# Designing a minibinder for a Microbacterium DUF6984 protein

How can a helical binder grip a surface crowded with both kinds of charge? This site on a DUF6984 domain-containing protein from Microbacterium mixes acids, arginines and a few hydrophobic side chains across strands and loops. A binder must cover the nonpolar patches without leaving buried charges unpaired.

Target: MCAGRSREGFREIRAEEAALLERLLAREFPGSAELREQLRTITLAEIDADGSLRLSTRSSVRAAVGRRIPVEASYVDRDRVRVHLLLHVVDGYLDELEVLREDSGPIMSRPADQAELDFDQA

Starting binder: NRAREEFEKILEILEDERDKEKLLSNFEDTKNELRRRYDEISREEYEEMERMFDEMVEEAAEKLKQLPPSQRARFARIALIRMNEFVQNFPQ

Structure prediction before any mutation:
Amino acid sequence: MCAGRSREGFREIRAEEAALLERLLAREFPGSAELREQLRTITLAEIDADGSLRLSTRSSVRAAVGRRIPVEASYVDRDRVRVHLLLHVVDGYLDELEVLREDSGPIMSRPADQAELDFDQA
Amino acid sequence: NRAREEFEKILEILEDERDKEKLLSNFEDTKNELRRRYDEISREEYEEMERMFDEMVEEAAEKLKQLPPSQRARFARIALIRMNEFVQNFPQ
Repeated sequence: MCAGRSREGFREIRAEEAALLERLLAREFPGSAELREQLRTITLAEIDADGSLRLSTRSSVRAAVGRRIPVEASYVDRDRVRVHLLLHVVDGYLDELEVLREDSGPIMSRPADQAELDFDQA
Repeated sequence: NRAREEFEKILEILEDERDKEKLLSNFEDTKNELRRRYDEISREEYEEMERMFDEMVEEAAEKLKQLPPSQRARFARIALIRMNEFVQNFPQ
């Protein structure tokens, strides 16, 4: 079980994963600077077939975000089905990048490969 | 309130405690966003938004009961995304 900062399945972040998270955190919002700091020491675990990632930071800098999912982005997959990216913050810390396709079909193109993402207003 | 009570019934039939925690927290955030809309739209629009929101929650709960357990968490997550979009974009 990955609860409580267990390291089972956790690994160093890859360049494409870091770039994706940096894109998601590029906007200014309450807590965003602290979340960007947390990213500097992030490790992650792959938790489902859609590519959702459990996140763990070694930072002690808590982010005072106004909501659990301060960032939501999406893109349209190759078959026109929308895929959502939901960045969860729990107790002020990055907790999960949830990848959620609107139907039960498989992800056909990865979030990290998208040149453009659609962002919801905050 | 009514929407919260109905949403808690949704949570009761889910199996994974982490899914429940995520969904409840996100639902509360959406309710907070709904309350913030009070200052942005007319009283008549706000009351209509609340009625439609309550209907969305009730409809989601009913549909969820019809799904196999393995499909419930995904459906609930999508329903919450729709609820949040509705609140953010009303009166669209």

None of these binders has been made or assayed; all structures and binding effects are computed.

The 92-residue binder meets the site through helices 2 and 4. Each mutant is compared with the template, the best design so far, and replaces it only by improving on it. Residues are the binder's unless assigned to the target. Replacements come in pairs, so explanations are inferences.

## K22L and N89G

Problem: Do you think K22L with N89G pushes affinity up or down?

Solution: Far down, by prediction. K22 lies against target R68 and H88 and forms a salt bridge with target E96. Leucine keeps only the R68 contact. N89 hardly reaches the target, so the lost charge pair is the likelier cause.

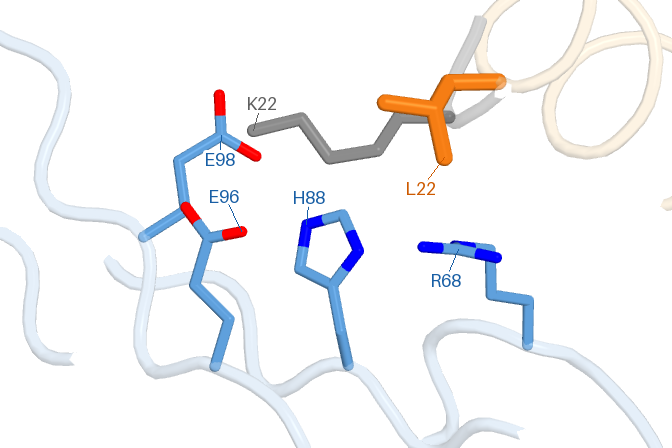
K22L near target R68, H88 and E96, with the old side chain gray, the new one orange and the target's residues blue. Each close-up shows one of several predicted models, with close polar atoms joined by dashes; a bond that most other predictions lack is treated as absent in the text.

## R18S and D29R

Problem: After R18S and D29R, does the binder hold on more or less avidly?

Solution: Much less avidly, the model suggests. In helix 2, serine gives up R18's salt bridge to target D95. R29 reaches target E72 and D120 but abandons D29's hydrogen bond to the target R68 backbone. The new charge pairs apparently cannot compensate.

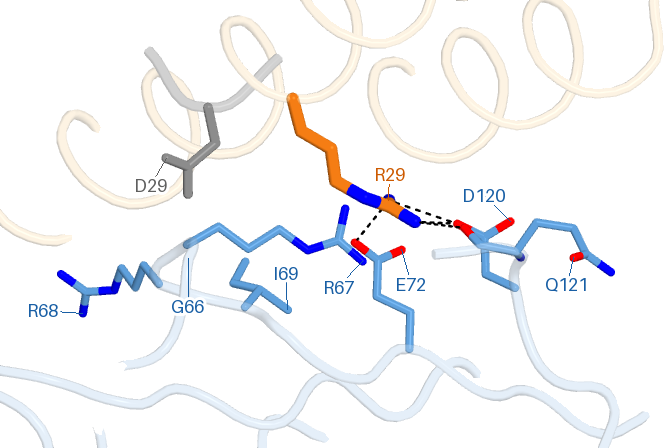
D29R with target R67, R68, E72 and D120.

## E21Q and D29L

Problem: What happens to binding in the E21Q, D29L mutant?

Solution: Predicted binding falls steeply, and the binder cannot be placed reliably. E21 only grazes target R68, whereas D29 hydrogen-bonds to its backbone. Leucine cannot make that bond, a plausible but unproven cause.

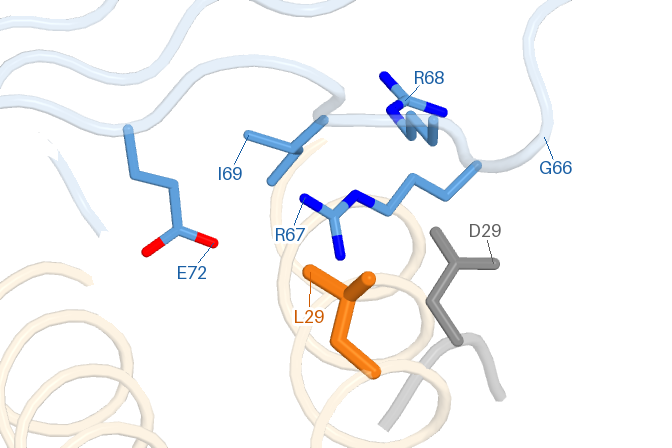
D29L with target R67, R68 and I69.

## K22Y and N26E

Problem: If the template acquires K22Y and N26E, which way does binding move?

Solution: Sharply downward in the prediction, with no dependable docking geometry. Tyrosine lacks the charge that pairs K22 with target E96, and glutamate puts an acid where N26 meets hydrophobic target I69. Either could hurt.

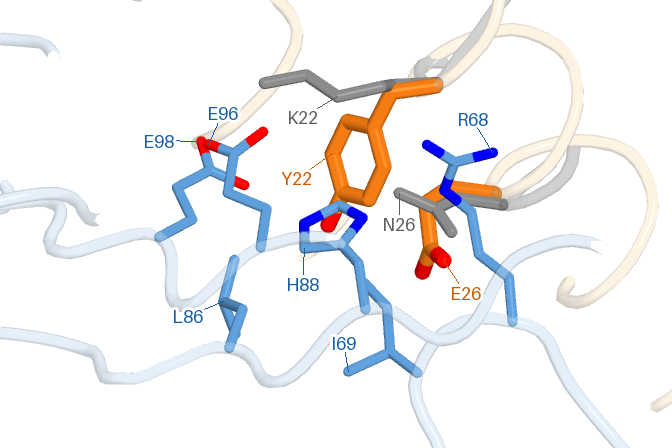
K22Y and N26E laid onto the earlier pose, near target I69, H88 and E96.

## K22D and I78W

Problem: Could K22D with I78W boost binding?

Solution: No, a large loss is predicted, and the pose is uncertain. Aspartate would repel target E96. In helix 4, tryptophan may be too bulky for I78's place against target L100 and E102.

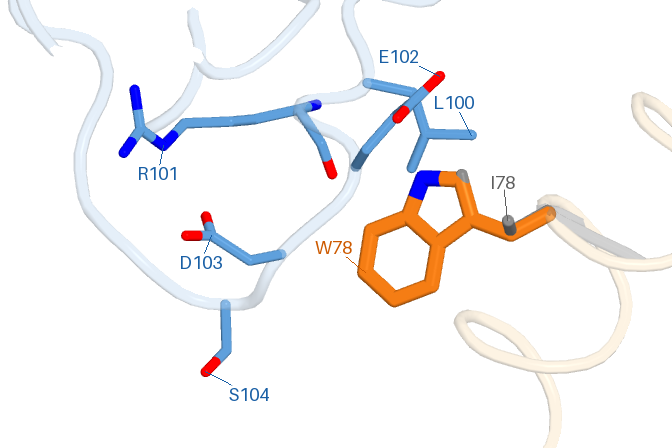
I78W laid onto the earlier pose, near target L100 and E102.

## R74A and R82K

Problem: Would you say R74A with R82K raises or lowers affinity?

Solution: It lowers predicted affinity. R74 in helix 4 pairs with target D50 and hydrogen-bonds to the backbone of target R101 and D103. Alanine does neither, which probably explains the loss, since position 82 merely brushes target E102 with either side chain.

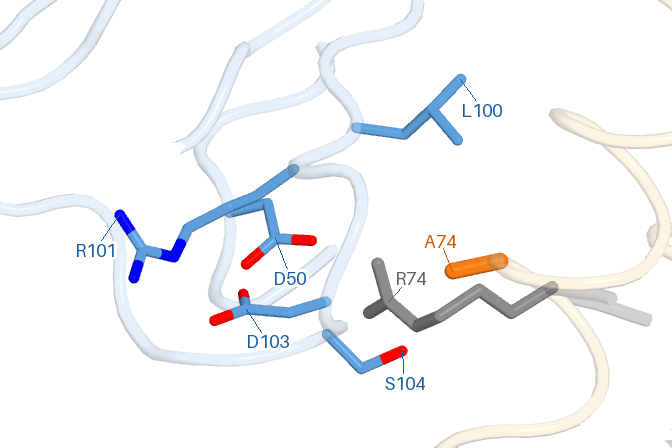
R74A with target D50, R101 and D103.

## I78V and Q88R

Problem: After I78V and Q88R, is binding more or less avid?

Solution: Apparently neither; predicted binding is about level. Valine preserves I78's contacts with target L100 and E102. R88 gains salt bridges to target E72 and D120 but approaches the positive target R67, perhaps cancelling the benefit.

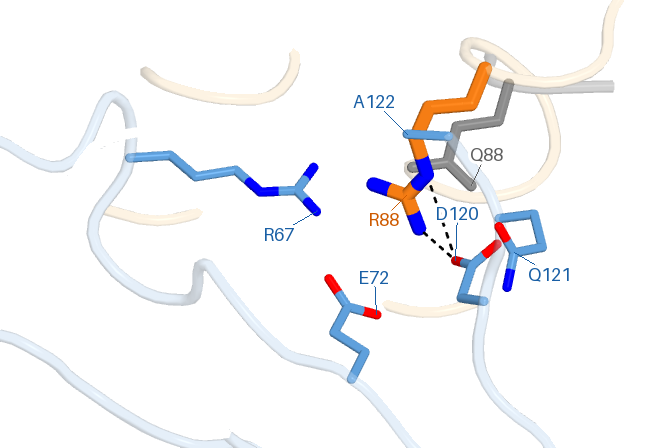
Q88R with target R67, E72 and D120.

## M83T and N84K

Problem: What becomes of binding with M83T and N84K?

Solution: It is predicted to rise, and this mutant becomes the template. N84 only skims target R67; lysine, although near that like charge, forms a salt bridge with target E72. E21 and D29 also gain salt bridges, to target R68 and R67 respectively. Position 83 has no lasting target contact, so N84K is the likelier contributor, though an indirect effect of M83T remains possible.

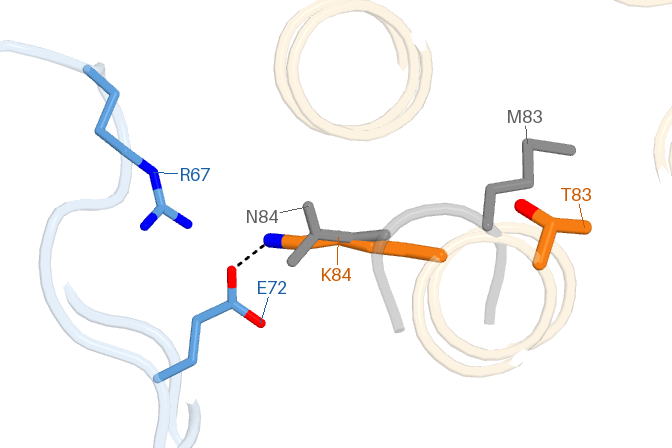
N84K and M83T with target R67 and E72.

## R74Q and I78H

Problem: Suppose the template takes R74Q and I78H. Where does binding go?

Solution: Far downward, the model predicts. Glutamine loses R74's salt bridge to target D50 and its backbone hydrogen bonds. H78 still touches target L100 and hydrogen-bonds to target S104, but that seems a poor exchange for a charged anchor and an aliphatic contact.

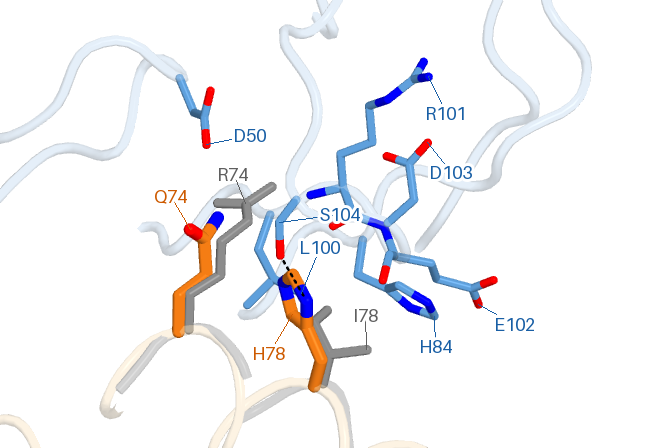
I78H and R74Q with target D50, L100 and S104.

## E21A and E33L

Problem: Could E21A with E33L strengthen binding?

Solution: No, predicted binding stays roughly level. Alanine removes E21's salt bridge to target R68, and position 33 makes no steady contact either way. That bridge seems dispensable, as exposed charge pairs often are.

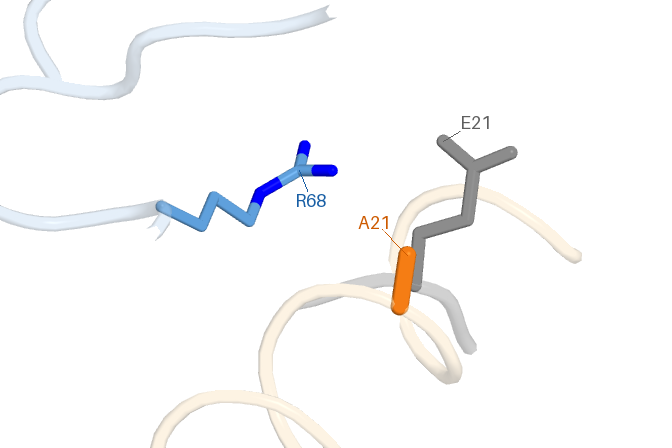
E21A with target R68.

## S25G and S70E

Problem: In your view, do S25G and S70E push affinity up or down?

Solution: Up, by prediction, and both join the template. S25 rests against target R68, while glycine scarcely meets it. D29 trades its salt bridge with target R67 for closer contact and a hydrogen bond to the target R68 backbone. Removing the side chain may let this loop settle against helix 2. Position 70 stays off the interface, but a contribution from S70E cannot be excluded.

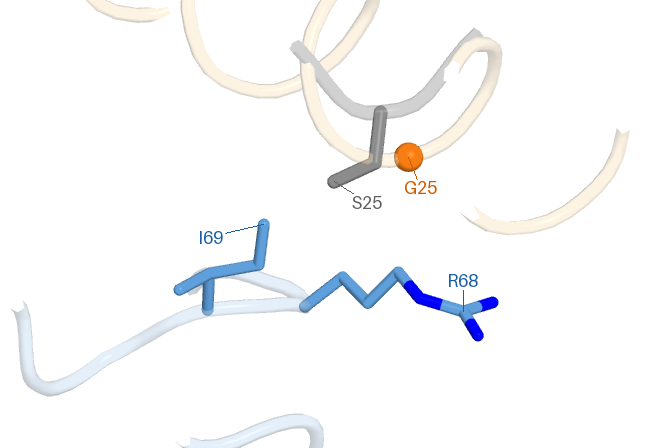
S25G with target R68 and I69.

## E21Y and I78R

Problem: With E21Y and I78R, does the binder grip more or less avidly?

Solution: Far less avidly in the model, which finds no trustworthy placement. E21 now has little contact with the target. Suspicion falls more on arginine, which brings length and charge to I78's place against target L100.

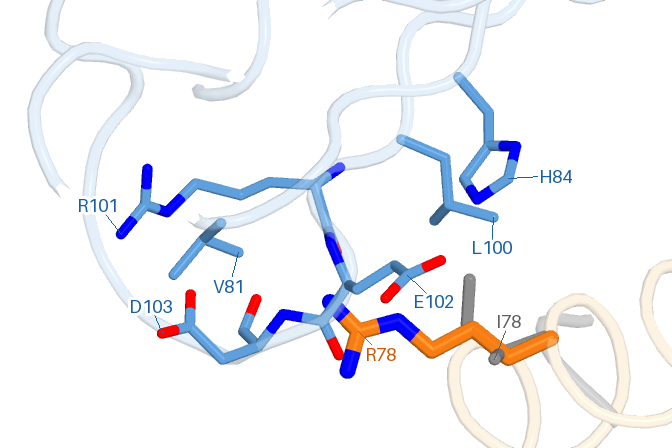
I78R laid onto the earlier pose, near target H84, L100 and E102.

## G25A and D29Y

Problem: What happens to binding in the G25A, D29Y mutant?

Solution: It is predicted to stay about the same. Alanine restores contact with target R68. Tyrosine lies against target R67 but loses D29's hydrogen bonds to the backbone of target R68 and I69. A new salt bridge from K84 to target D120 may help offset this.

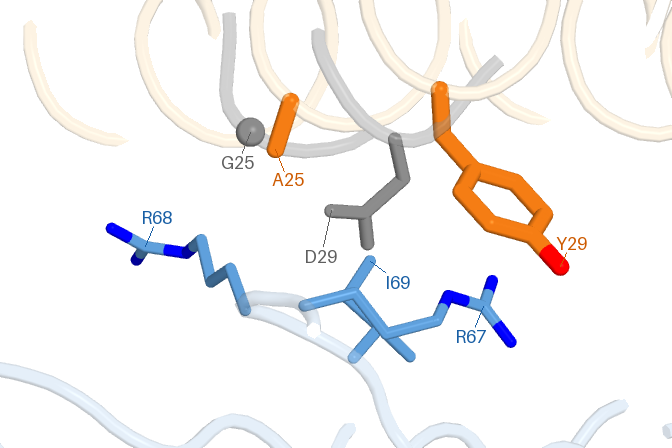
D29Y and G25A with target R67, R68 and I69.

## K22F and E85L

Problem: If the template gains K22F and E85L, which way does binding move?

Solution: Steeply downward, as modelled, and the binder shifts. F22 meets target I69 instead of target H88 and E96, and R18 also loses its salt bridge to that glutamate. Position 85 touches the target only lightly, again pointing to the lysine.

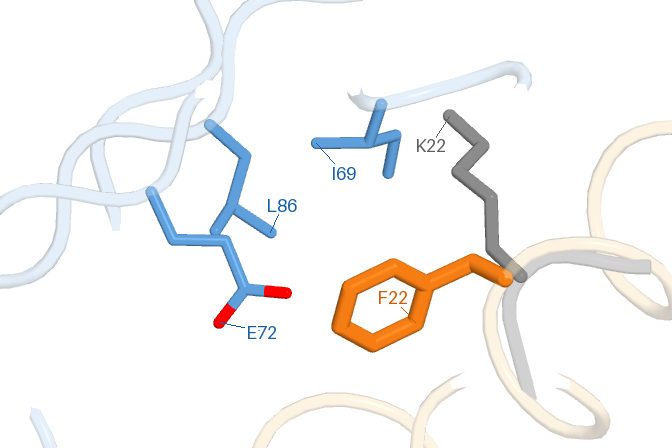
K22F near target I69, E72 and L86, with the old binder laid onto the new pose.

## K22V and I78F

Problem: Could K22V with I78F improve the grip?

Solution: No, predicted binding drops greatly. Valine keeps contact with target H88 but cannot pair with target E96. F78 spreads onto target H84 and R101, while R74 loses its hydrogen bond to the target D103 backbone. The ring may displace a useful neighbor.

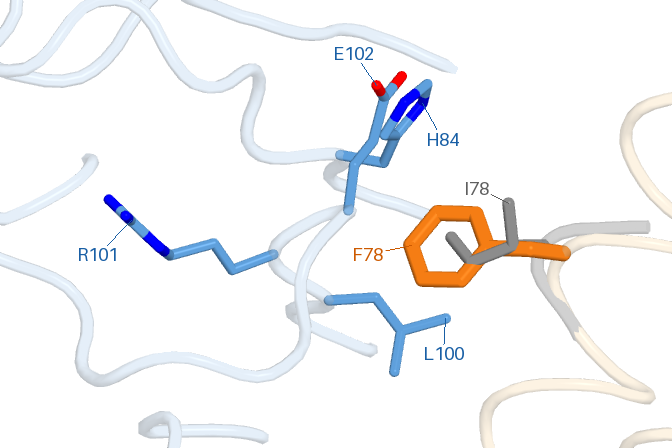
I78F with target H84, L100, R101 and E102.

## D29N and N32M

Problem: Do you expect D29N with N32M to move affinity up or down?

Solution: Up, the model predicts, making this the new template. N29 keeps the hydrogen bond to the target I69 backbone and adds one to target E72, which aspartate would tend to repel. N32 only grazes target G66, whereas methionine lies along target R67. E28 takes over the bond to the target R68 backbone, and K84 pairs with target D120. Either replacement could account for the gain.

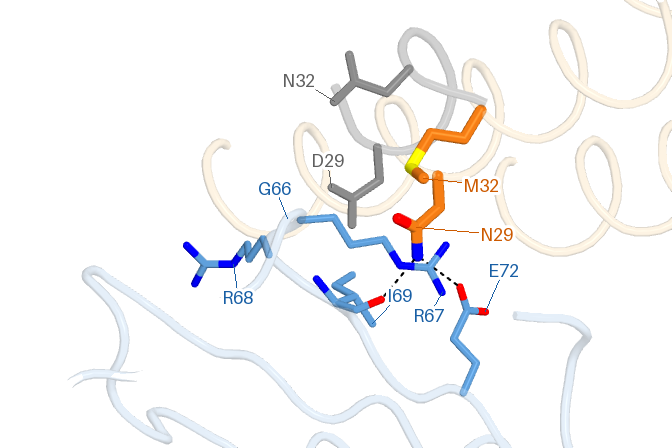
D29N and N32M with target R67, I69 and E72.

## R74K and R82H

Problem: After R74K and R82H, is binding more or less avid?

Solution: Neither, it seems; the prediction hardly changes. Lysine loses R74's backbone hydrogen bonds but keeps the salt bridge to target D50 and adds one to target D48. H82 replaces a salt bridge to target E102 with a hydrogen bond. Positive charge may be what matters most at 74.

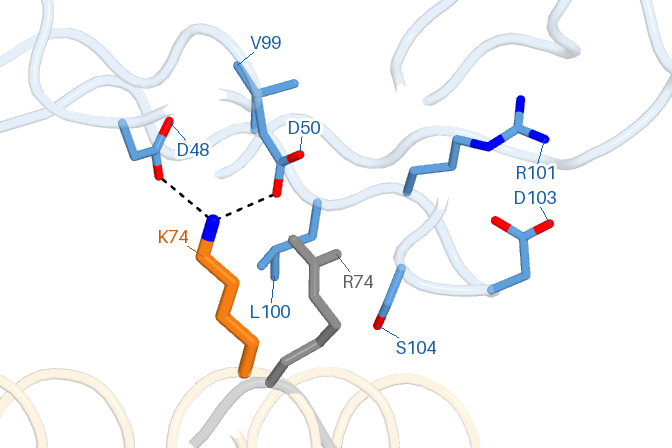
R74K with target D48, D50 and L100.

## E21Y and M32W

Problem: How does binding respond to E21Y and M32W?

Solution: It is predicted to go down. Y21 gains contact with target R68 and V90, and W32, like methionine, touches target R67. However, E28 loses its hold on target R67 and the R68 backbone. The larger rings may disturb the fit of this loop.

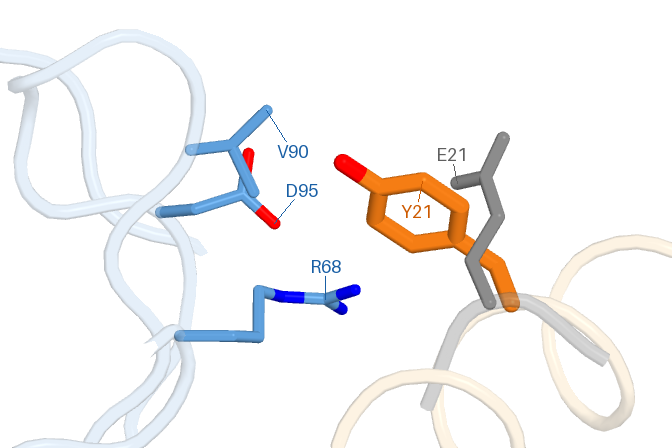
E21Y with target R68, V90 and D95.

## G25Y and N26D

Problem: Were the template to acquire G25Y and N26D, where would binding go?

Solution: Downward, by prediction. Tyrosine presses against target R68 and I69, which glycine only skims, and E28 again loses its loop contacts. Position 26 stays marginal, so crowding at 25 is the likelier cause.

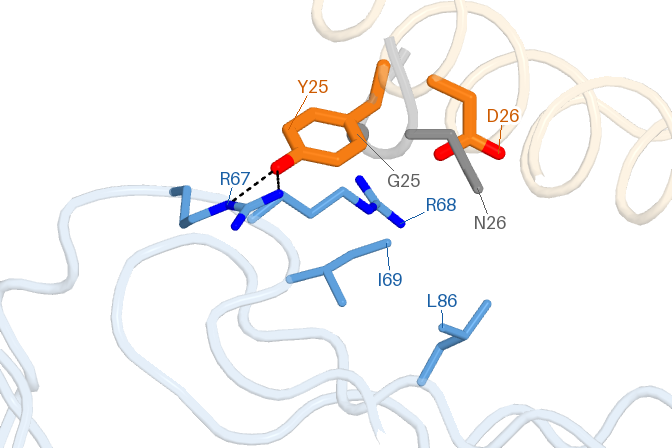
G25Y and N26D with target R67, R68 and I69.

## The final design

The best design carries S25G, D29N, N32M, S70E, M83T and N84K. Its predicted binding is far better than the starting binder's, and its interface is modelled with confidence.

Final binder: NRAREEFEKILEILEDERDKEKLLGNFENTKMELRRRYDEISREEYEEMERMFDEMVEEAAEKLKQLPPEQRARFARIALIRTKEFVQNFPQ

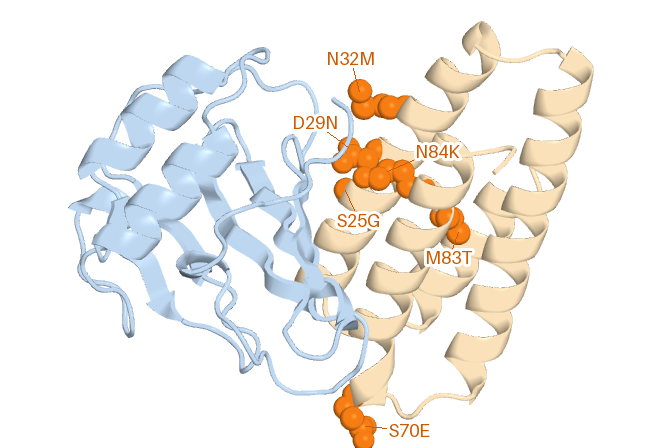
The final complex, with the target pale blue, the binder pale orange and side chains that differ from the start as orange spheres.

## What this target wants

The predictions favor positive side chains facing the target's acids: K22 at target E96, R18 at D95 and E96, arginine or lysine at 74 for D50, and K84 at E72 and D120. Every mutant that replaces K22 fares far worse, although each carries a second change. R77 and R82 also pair with target E98 and E102.

Against target L100, the predictions favor isoleucine or valine at 78, with I81 covering target H84 and L86 nearby. Along the target loop from R67 to I69, they favor glycine or alanine at 25, hydrogen bonding from E28 and N29, and methionine at 32.

They argue against removing the positive charge at 22 or 74, placing rings or arginine at 78, and crowding the loop with large side chains at 21 or 25. Extra contacts appear to help little when they displace existing ones.